The nanobody covered a largely hydrophobic surface on a cyclase from Actinomycetes, formed by a helix and several neighbouring loops. Structures and outcomes alike were computed, and none was tested experimentally.

Target: MALPPGTSATVEISAPPGFVLDAIADVEKYPRWAHATAAVTVRSYEGDGWPDNVEFTVTGGPLKDTYTVDYDWDVNEDGTGAVTYALVSSELLSALDGRFDLRSRDEGRSTELTHSLSLDVTVPVLGLLKRRVERSLVTAFVEQLRTYVEARTRTRGQA

Starting nanobody: QVQLVESGGGLAKPGGSLRLSCVATGTILLILFMGWYRQAPGKDRELVAEIEITGRITYADSVKGRFTISRDDAKNAVYLQMSDLKSEDTAVYYCNIVAITRRGGGHYMGEYWGQGTRVTVSS

In silico complex, binder last:
């Protein structure tokens, strides 16, 4: 098992790991809750239906960037485990490696989610700036995911 | 090459308002952070407000409720609306971005600063 990439953020989400994992895997819904994600296309699936190769389009000002990643799903039936992704192609990035770690908490009623990320562009980036950007991205992702999942969990609990 | 041009500074009375503007030009491909810092005489430069590509906005505690940051994506511009100005807001205000730019046949991630615009609040 490789060490997690560079910069990470951890949150507790008031939902079972399976709900959190499903939200992570439902990548085509990201434009609804992951700010700056404009579009997502699943280009291929693994044999069990998990997204394998995924194309993301991100906006930040007047330009858009499109990149593709490959996912690896090392998860259990209860939704715990690890998910990794790595850059396949990008116009802007030369490297992107990410990881989600999902652990069960509160007798399975909540999830401890850690997201880790490392990125580069073709000209080497100074470490402090790189870590600042990476921290912003991981923190926003886990916060926005938590908000999205918890709102949906309350709705399902009321049905 | 990236250039940031600030404008809108000047003299204000306590309780008054000013609107700062910053326009970014050059070989910018993707803006990750946009914001404002300030430096008062004899003090260190401090963050005033920042917008991240993720949509997160951060304000210094001293300006919350009085200042509003906004951006105009079509113009590559960031604004700071300053209201209820106080003497402690006197400083040089600097525009700041973190962006991916085209450089030497490749892509570079860099931090860029404007030259500053002076704000003076006095009775």

Numbering is sequential along each chain, not by an antibody scheme. Each mutant was compared with the template, the best design so far. Changed residues belong to the binder, and their contact partners to the target.

## Positions 32, 50 and 109

The first mutant changed leucine 32 to glutamine, glutamate 50 to phenylalanine and methionine 109 to leucine. Leu32 had touched Val133, Glu50 had formed a salt bridge with Arg132, and Met109 had contacted Val125, Leu129 and Val133. Predicted affinity decreased sharply, and no reliable pose emerged. Losing the charge pair or placing an amide against valine could each have been responsible.

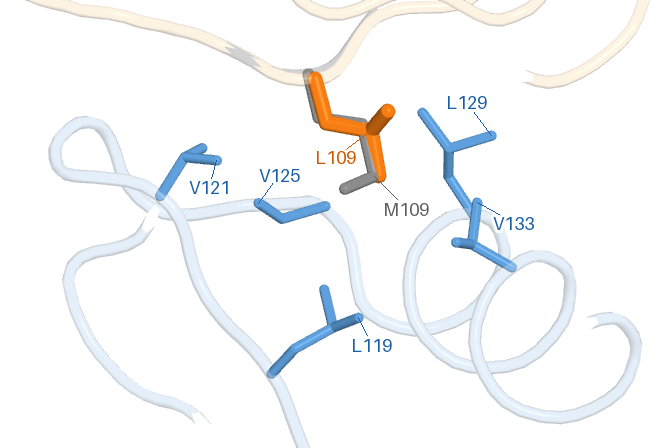
Methionine 109 to leucine, overlaid on the earlier pose near Val125, Leu129 and Val133, with the old side chain gray, the new orange and target residues blue. Here and below, any dashes link polar atoms that lie close in one sampled model; a bond that most other predictions lack is treated as absent in the text.

## Position 108

In CDR3, tyrosine 108, which lay against Val123, was changed to lysine. The mutant ranked about level with the template. Lysine still touched Val123, suggesting that its aliphatic stem could replace the ring.

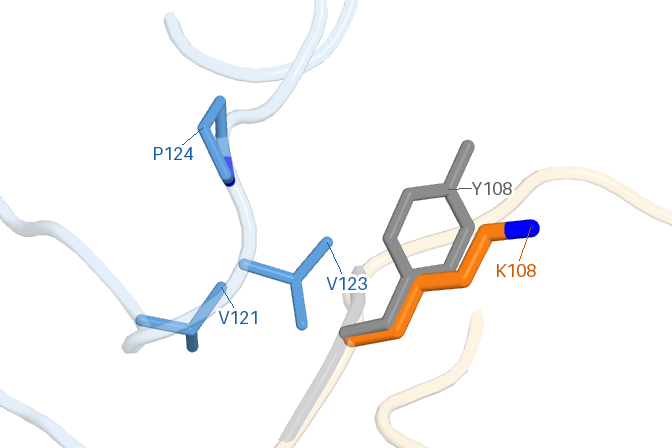
Tyrosine 108 to lysine, beside Val121, Val123 and Pro124.

## Positions 54, 100 and 107

This mutant combined threonine 54 to serine, isoleucine 100 to valine and histidine 107 to alanine. Thr54 had contacted Leu137, Ala140 and Gln144, and Ile100 Leu92 and Val121. His107 had rested on Leu92, hydrogen-bonding to the backbone of Glu91 and Leu92 and, through its main chain, to Thr122 and Val123. Predicted affinity was essentially unchanged. Ser54 and Val100 lost packing, but Ser54 gained a backbone hydrogen bond to His35 and Ala107 kept main-chain bonds to Thr122 and Val123, perhaps limiting the cost.

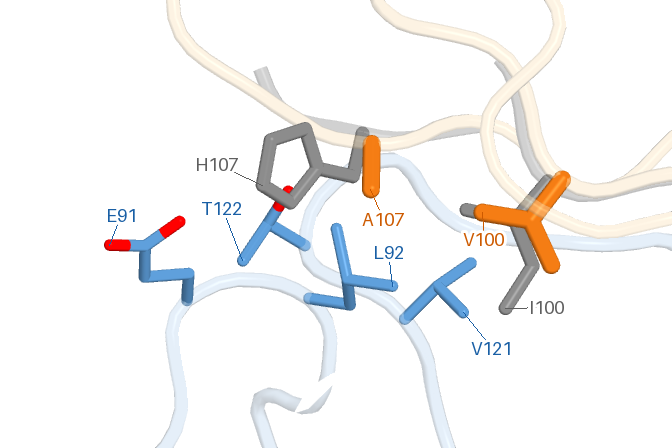
Histidine 107 to alanine and isoleucine 100 to valine, near Glu91, Leu92, Val121 and Thr122.

## Positions 104 and 109

Glycine 104 to alanine, at a site without steady contacts, accompanied methionine 109 to leucine, against Val125, Leu129 and Val133. The mutant ranked higher and became the template. Leu109 kept the same partners, and Ala104 gained none. Either might have helped by reducing flexibility in CDR3. The first mutant's decline therefore probably arose at position 32 or 50.

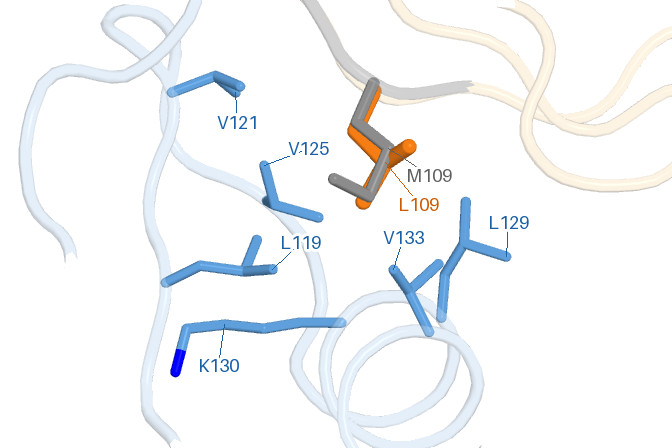
Methionine 109 to leucine, among Val121, Val125, Leu129 and Val133.

## Positions 107 and 109

Histidine 107, bridging the target's Leu92 and Val123 loops, was changed to tryptophan, and leucine 109, on the Val125, Leu129 and Val133 patch, back to methionine. A weaker binder was expected. Trp107 touched Leu92 but made no hydrogen bonds, and Met109 missed Val133. The indole may have been too bulky, although the reversion could also have contributed.

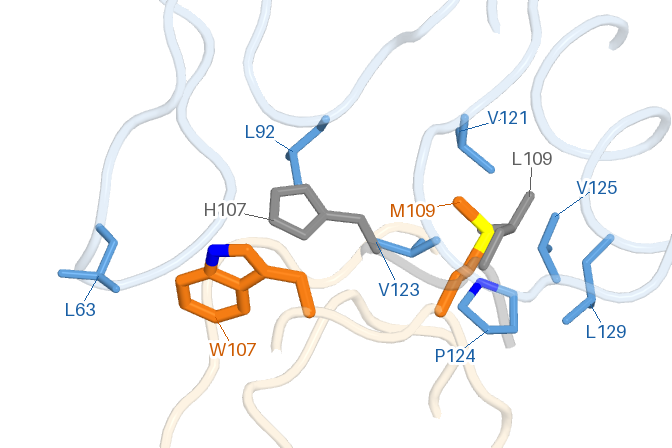
Leucine 109 to methionine and histidine 107 to tryptophan, near Leu92, Val123, Val125 and Leu129.

## Positions 30 and 106

Leucine 30 to aspartate was paired with glycine 106 to tyrosine. Leu30, in CDR1, had lain against Gly60 and Leu92, while Gly106 only grazed Thr122 and Val123. The mutant ranked far lower and could not be placed with confidence. Burying a carboxylate against leucine was a plausible cause.

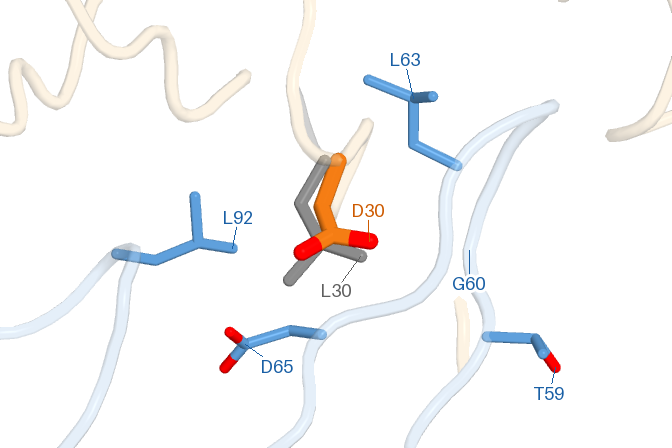
Leucine 30 to aspartate, overlaid on the earlier pose near Gly60, Leu63 and Leu92.

## Positions 29 and 33

Leucine 29, touching Leu92, and phenylalanine 33, lying along Arg132, Val133 and Ser136, were both changed to tyrosine. Predicted affinity decreased. Tyr29 gained hydrogen bonds to Lys64 and Asp65, and Tyr33 to the helix, but the binder's Leu30 lost Leu92 and its Ile100 lost Val121. The new bonds may not have repaid the lost packing and the cost of desolvating hydroxyls.

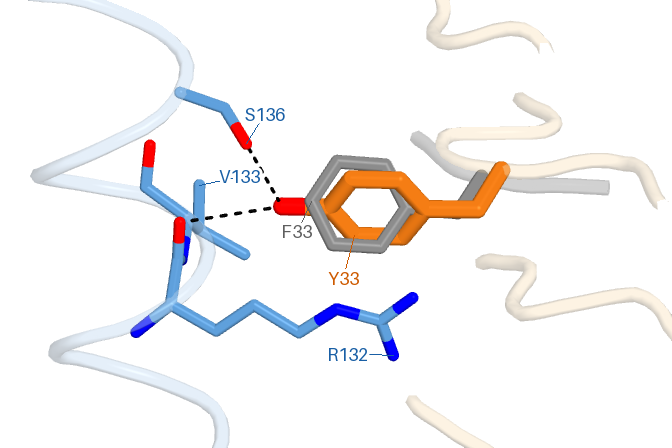
Phenylalanine 33 to tyrosine, against Arg132, Val133 and Ser136.

## Positions 54, 106 and 107

The next changes were threonine 54 to serine, at Leu137, Ala140 and Gln144; glycine 106 to aspartate, bordering Thr122 and Val123; and histidine 107 to tyrosine, between the Leu92 and Val123 loops. Together they were expected to reduce affinity. Ser54 again lost packing, and Asp106 touched Val123. Tyr107 kept main-chain bonds but none to Glu91 or Leu92, hinting again that a large ring fitted poorly.

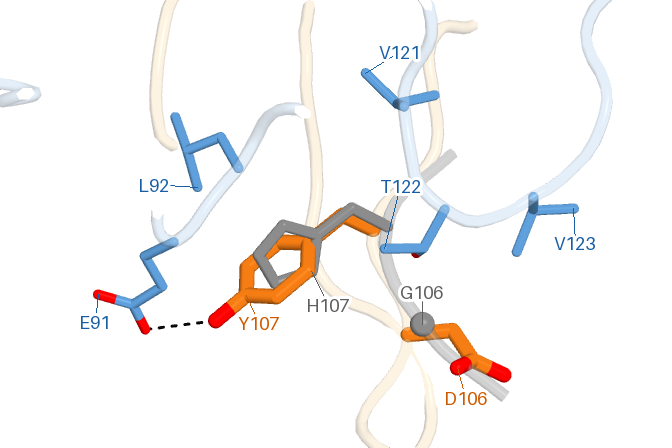
Histidine 107 to tyrosine and glycine 106 to aspartate, near Glu91, Leu92, Thr122 and Val123.

## Position 52

In CDR2, glutamate 52, hydrogen-bonded to Ser136, was changed to arginine. Predicted affinity held steady. Arg52 preserved that bond and added packing against Ser136, possibly offsetting repulsion from the target's nearby Arg132.

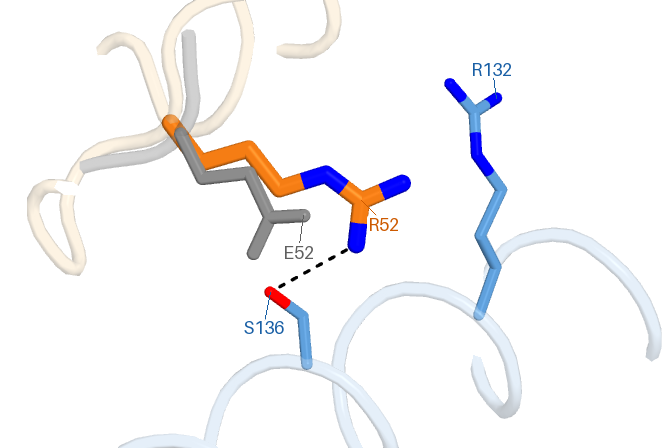
Glutamate 52 to arginine, beside Arg132 and Ser136.

## Positions 30 and 109

Leucine 30 to asparagine, at Gly60 and Leu92, was combined with leucine 109 to valine, at Val125, Leu129 and Val133. The mutant was expected to be a much weaker binder. Asn30 bonded to the backbone of Gly60 and Leu63 but left Leu92, and the shorter Val109 touched Val121 and Val125 without reaching the helix. Both losses of hydrophobic contact may have mattered.

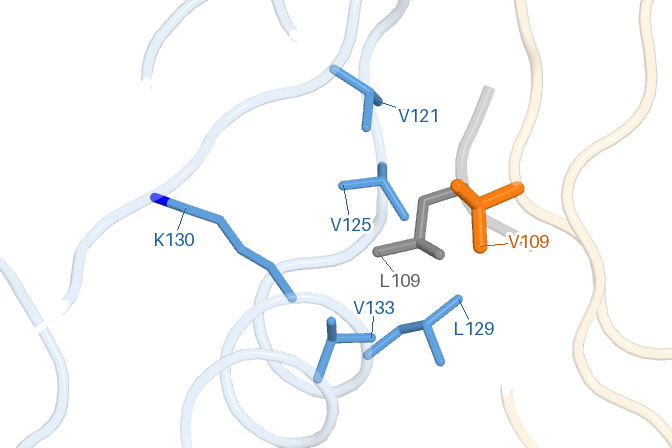
Leucine 109 to valine, near Val121, Val125, Leu129 and Val133.

## Tyrosine at 106

Glycine 106 to tyrosine was tested alone, where glycine had skimmed Thr122 and Val123. The ranking hardly moved, although the ring packed against both. This tolerance implicated Asp30 in the earlier paired mutant.

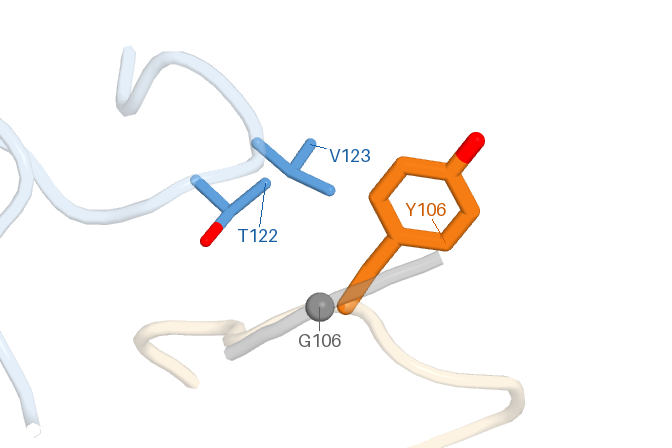
Glycine 106 to tyrosine, beside Thr122 and Val123.

## Aspartate at 106

At the same marginal contact, glycine 106 to aspartate was also isolated. It was expected neither to enhance nor to reduce affinity. Asp106 touched Val123, with its charge presumably open to solvent. The earlier decline with Ser54 and Tyr107 was thus unlikely to stem from aspartate alone.

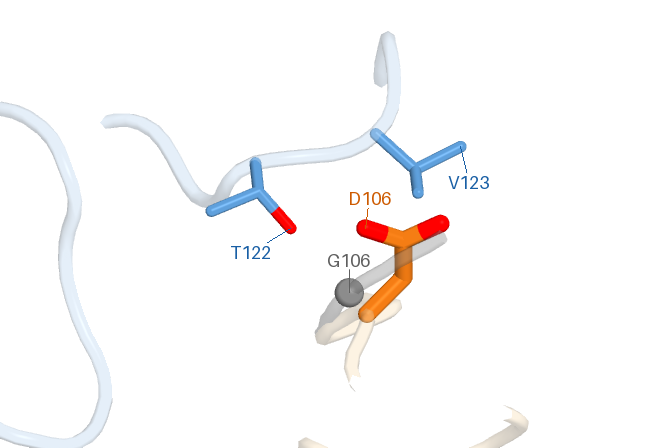
Glycine 106 to aspartate, beside Thr122 and Val123.

## Positions 29, 30 and 52

This mutant carried leucine 29 to valine, leucine 30 to isoleucine and glutamate 52 to alanine. Both leucines had touched Leu92, Leu30 also Gly60, and Glu52 had bonded to Ser136. It ranked lower. Val29 and Ile30 retained Leu92, but Ile30 lost Gly60 and Ala52 could not hydrogen-bond to Ser136. Either loss might explain the decline.

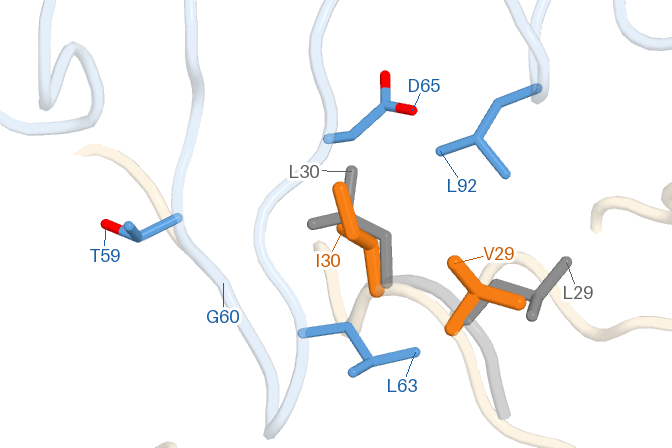
Leucine 30 to isoleucine and leucine 29 to valine, near Gly60, Leu63 and Leu92.

## Position 107

Histidine 107, which rested on Leu92 and bonded to both flanking target loops, was changed to asparagine. Predicted affinity increased, and this mutant became the template. Asn107 gave up packing on Leu92 but kept hydrogen bonds to Glu91, Leu92, Thr122 and Val123. A compact amide may have satisfied the target's backbone with less crowding.

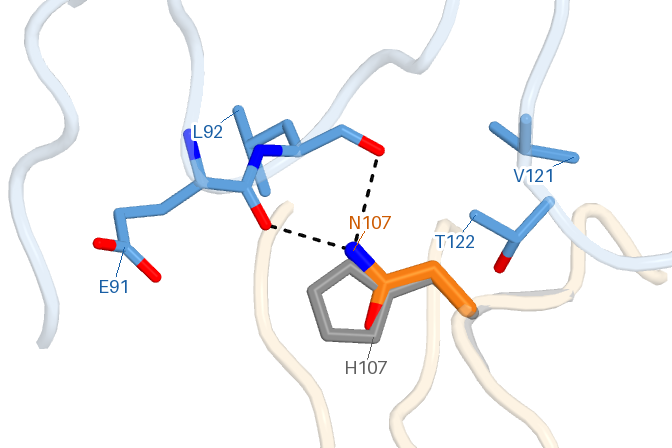
Histidine 107 to asparagine, near Glu91, Leu92, Val121 and Thr122.

## Positions 31, 32 and 106

Isoleucine 31 to tyrosine, leucine 32 to phenylalanine and glycine 106 to leucine were introduced together. Ile31 had no steady contact in this template, Leu32 touched Val133, and Gly106 brushed Thr122 and Val123. The mutant was expected to be a stronger binder and was carried forward. Tyr31 packed against Gly61 and restored a main-chain bond to Gly60, Phe32 kept Val133, and Leu106 covered Thr122 and Val123. Broader packing probably helped, but no single change could be credited, and similar contacts from Tyr106 had brought no gain.

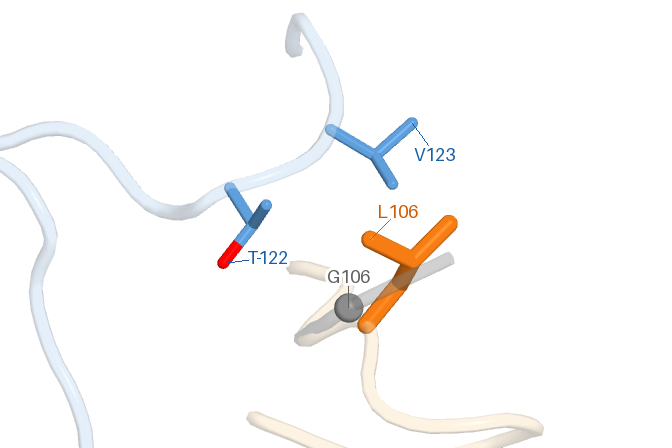
Glycine 106 to leucine, beside Thr122 and Val123.

## Positions 33 and 55

Phenylalanine 33 to leucine, at Arg132, Val133 and Ser136, was joined by glycine 55 to valine, at a faint contact with His35. Predicted affinity decreased steeply. Neither new residue held a steady contact, and the binder's Thr54 lost Leu137. Leucine may have been too small to replace the ring, or valine may have strained CDR2.

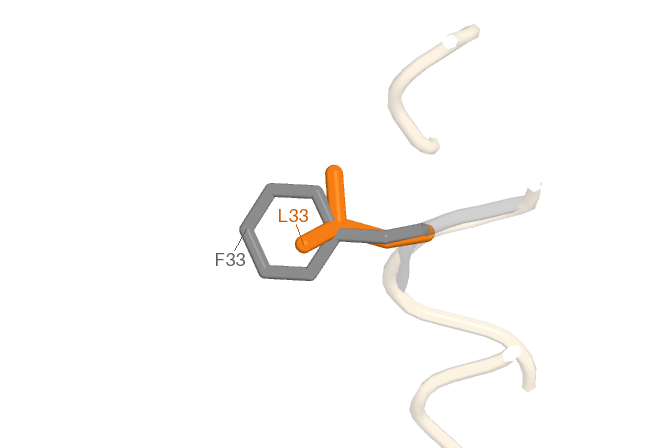
Phenylalanine 33 to leucine, with the old binder overlaid on the new pose and no target residue near enough to draw.

## What the predictions favored

The best design carried Tyr31, Phe32, Ala104, Leu106, Asn107 and Leu109. It ranked far higher than the start and had a confidently predicted interface.

Final nanobody: QVQLVESGGGLAKPGGSLRLSCVATGTILLYFFMGWYRQAPGKDRELVAEIEITGRITYADSVKGRFTISRDDAKNAVYLQMSDLKSEDTAVYYCNIVAITRRAGLNYLGEYWGQGTRVTVSS

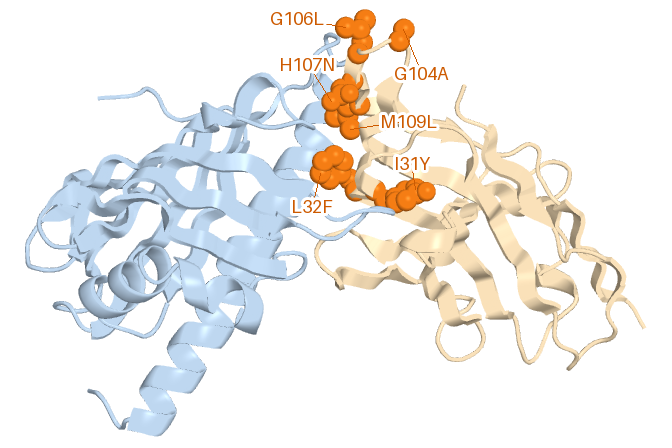
The final complex, with the target pale blue, the binder pale orange and side chains differing from the start as orange spheres.

The predictions favored hydrophobic binder residues over the target's nonpolar patches: leucines 29 and 30 at Leu92, phenylalanines 32 and 33 on the helix, and leucine 109 spanning Val125, Leu129 and Val133. Between the target's Leu92 and Val123 loops, they favored a compact hydrogen-bonding side chain, asparagine 107. The binder's Glu50 and Glu111 paired with Arg132 in the best design, and its Glu52 bonded to Ser136, although arginine also served at 52. Binder positions 106 and 108 tolerated varied chemistry.

Mutants ranked lower when they carried polar residues at 30 or 32, large rings at 107, valine at 109, or replacements for Phe33 or Glu50. These changes always came in combination, so they are provisional things to avoid, but added hydrogen bonds did not appear to compensate for disrupted hydrophobic packing.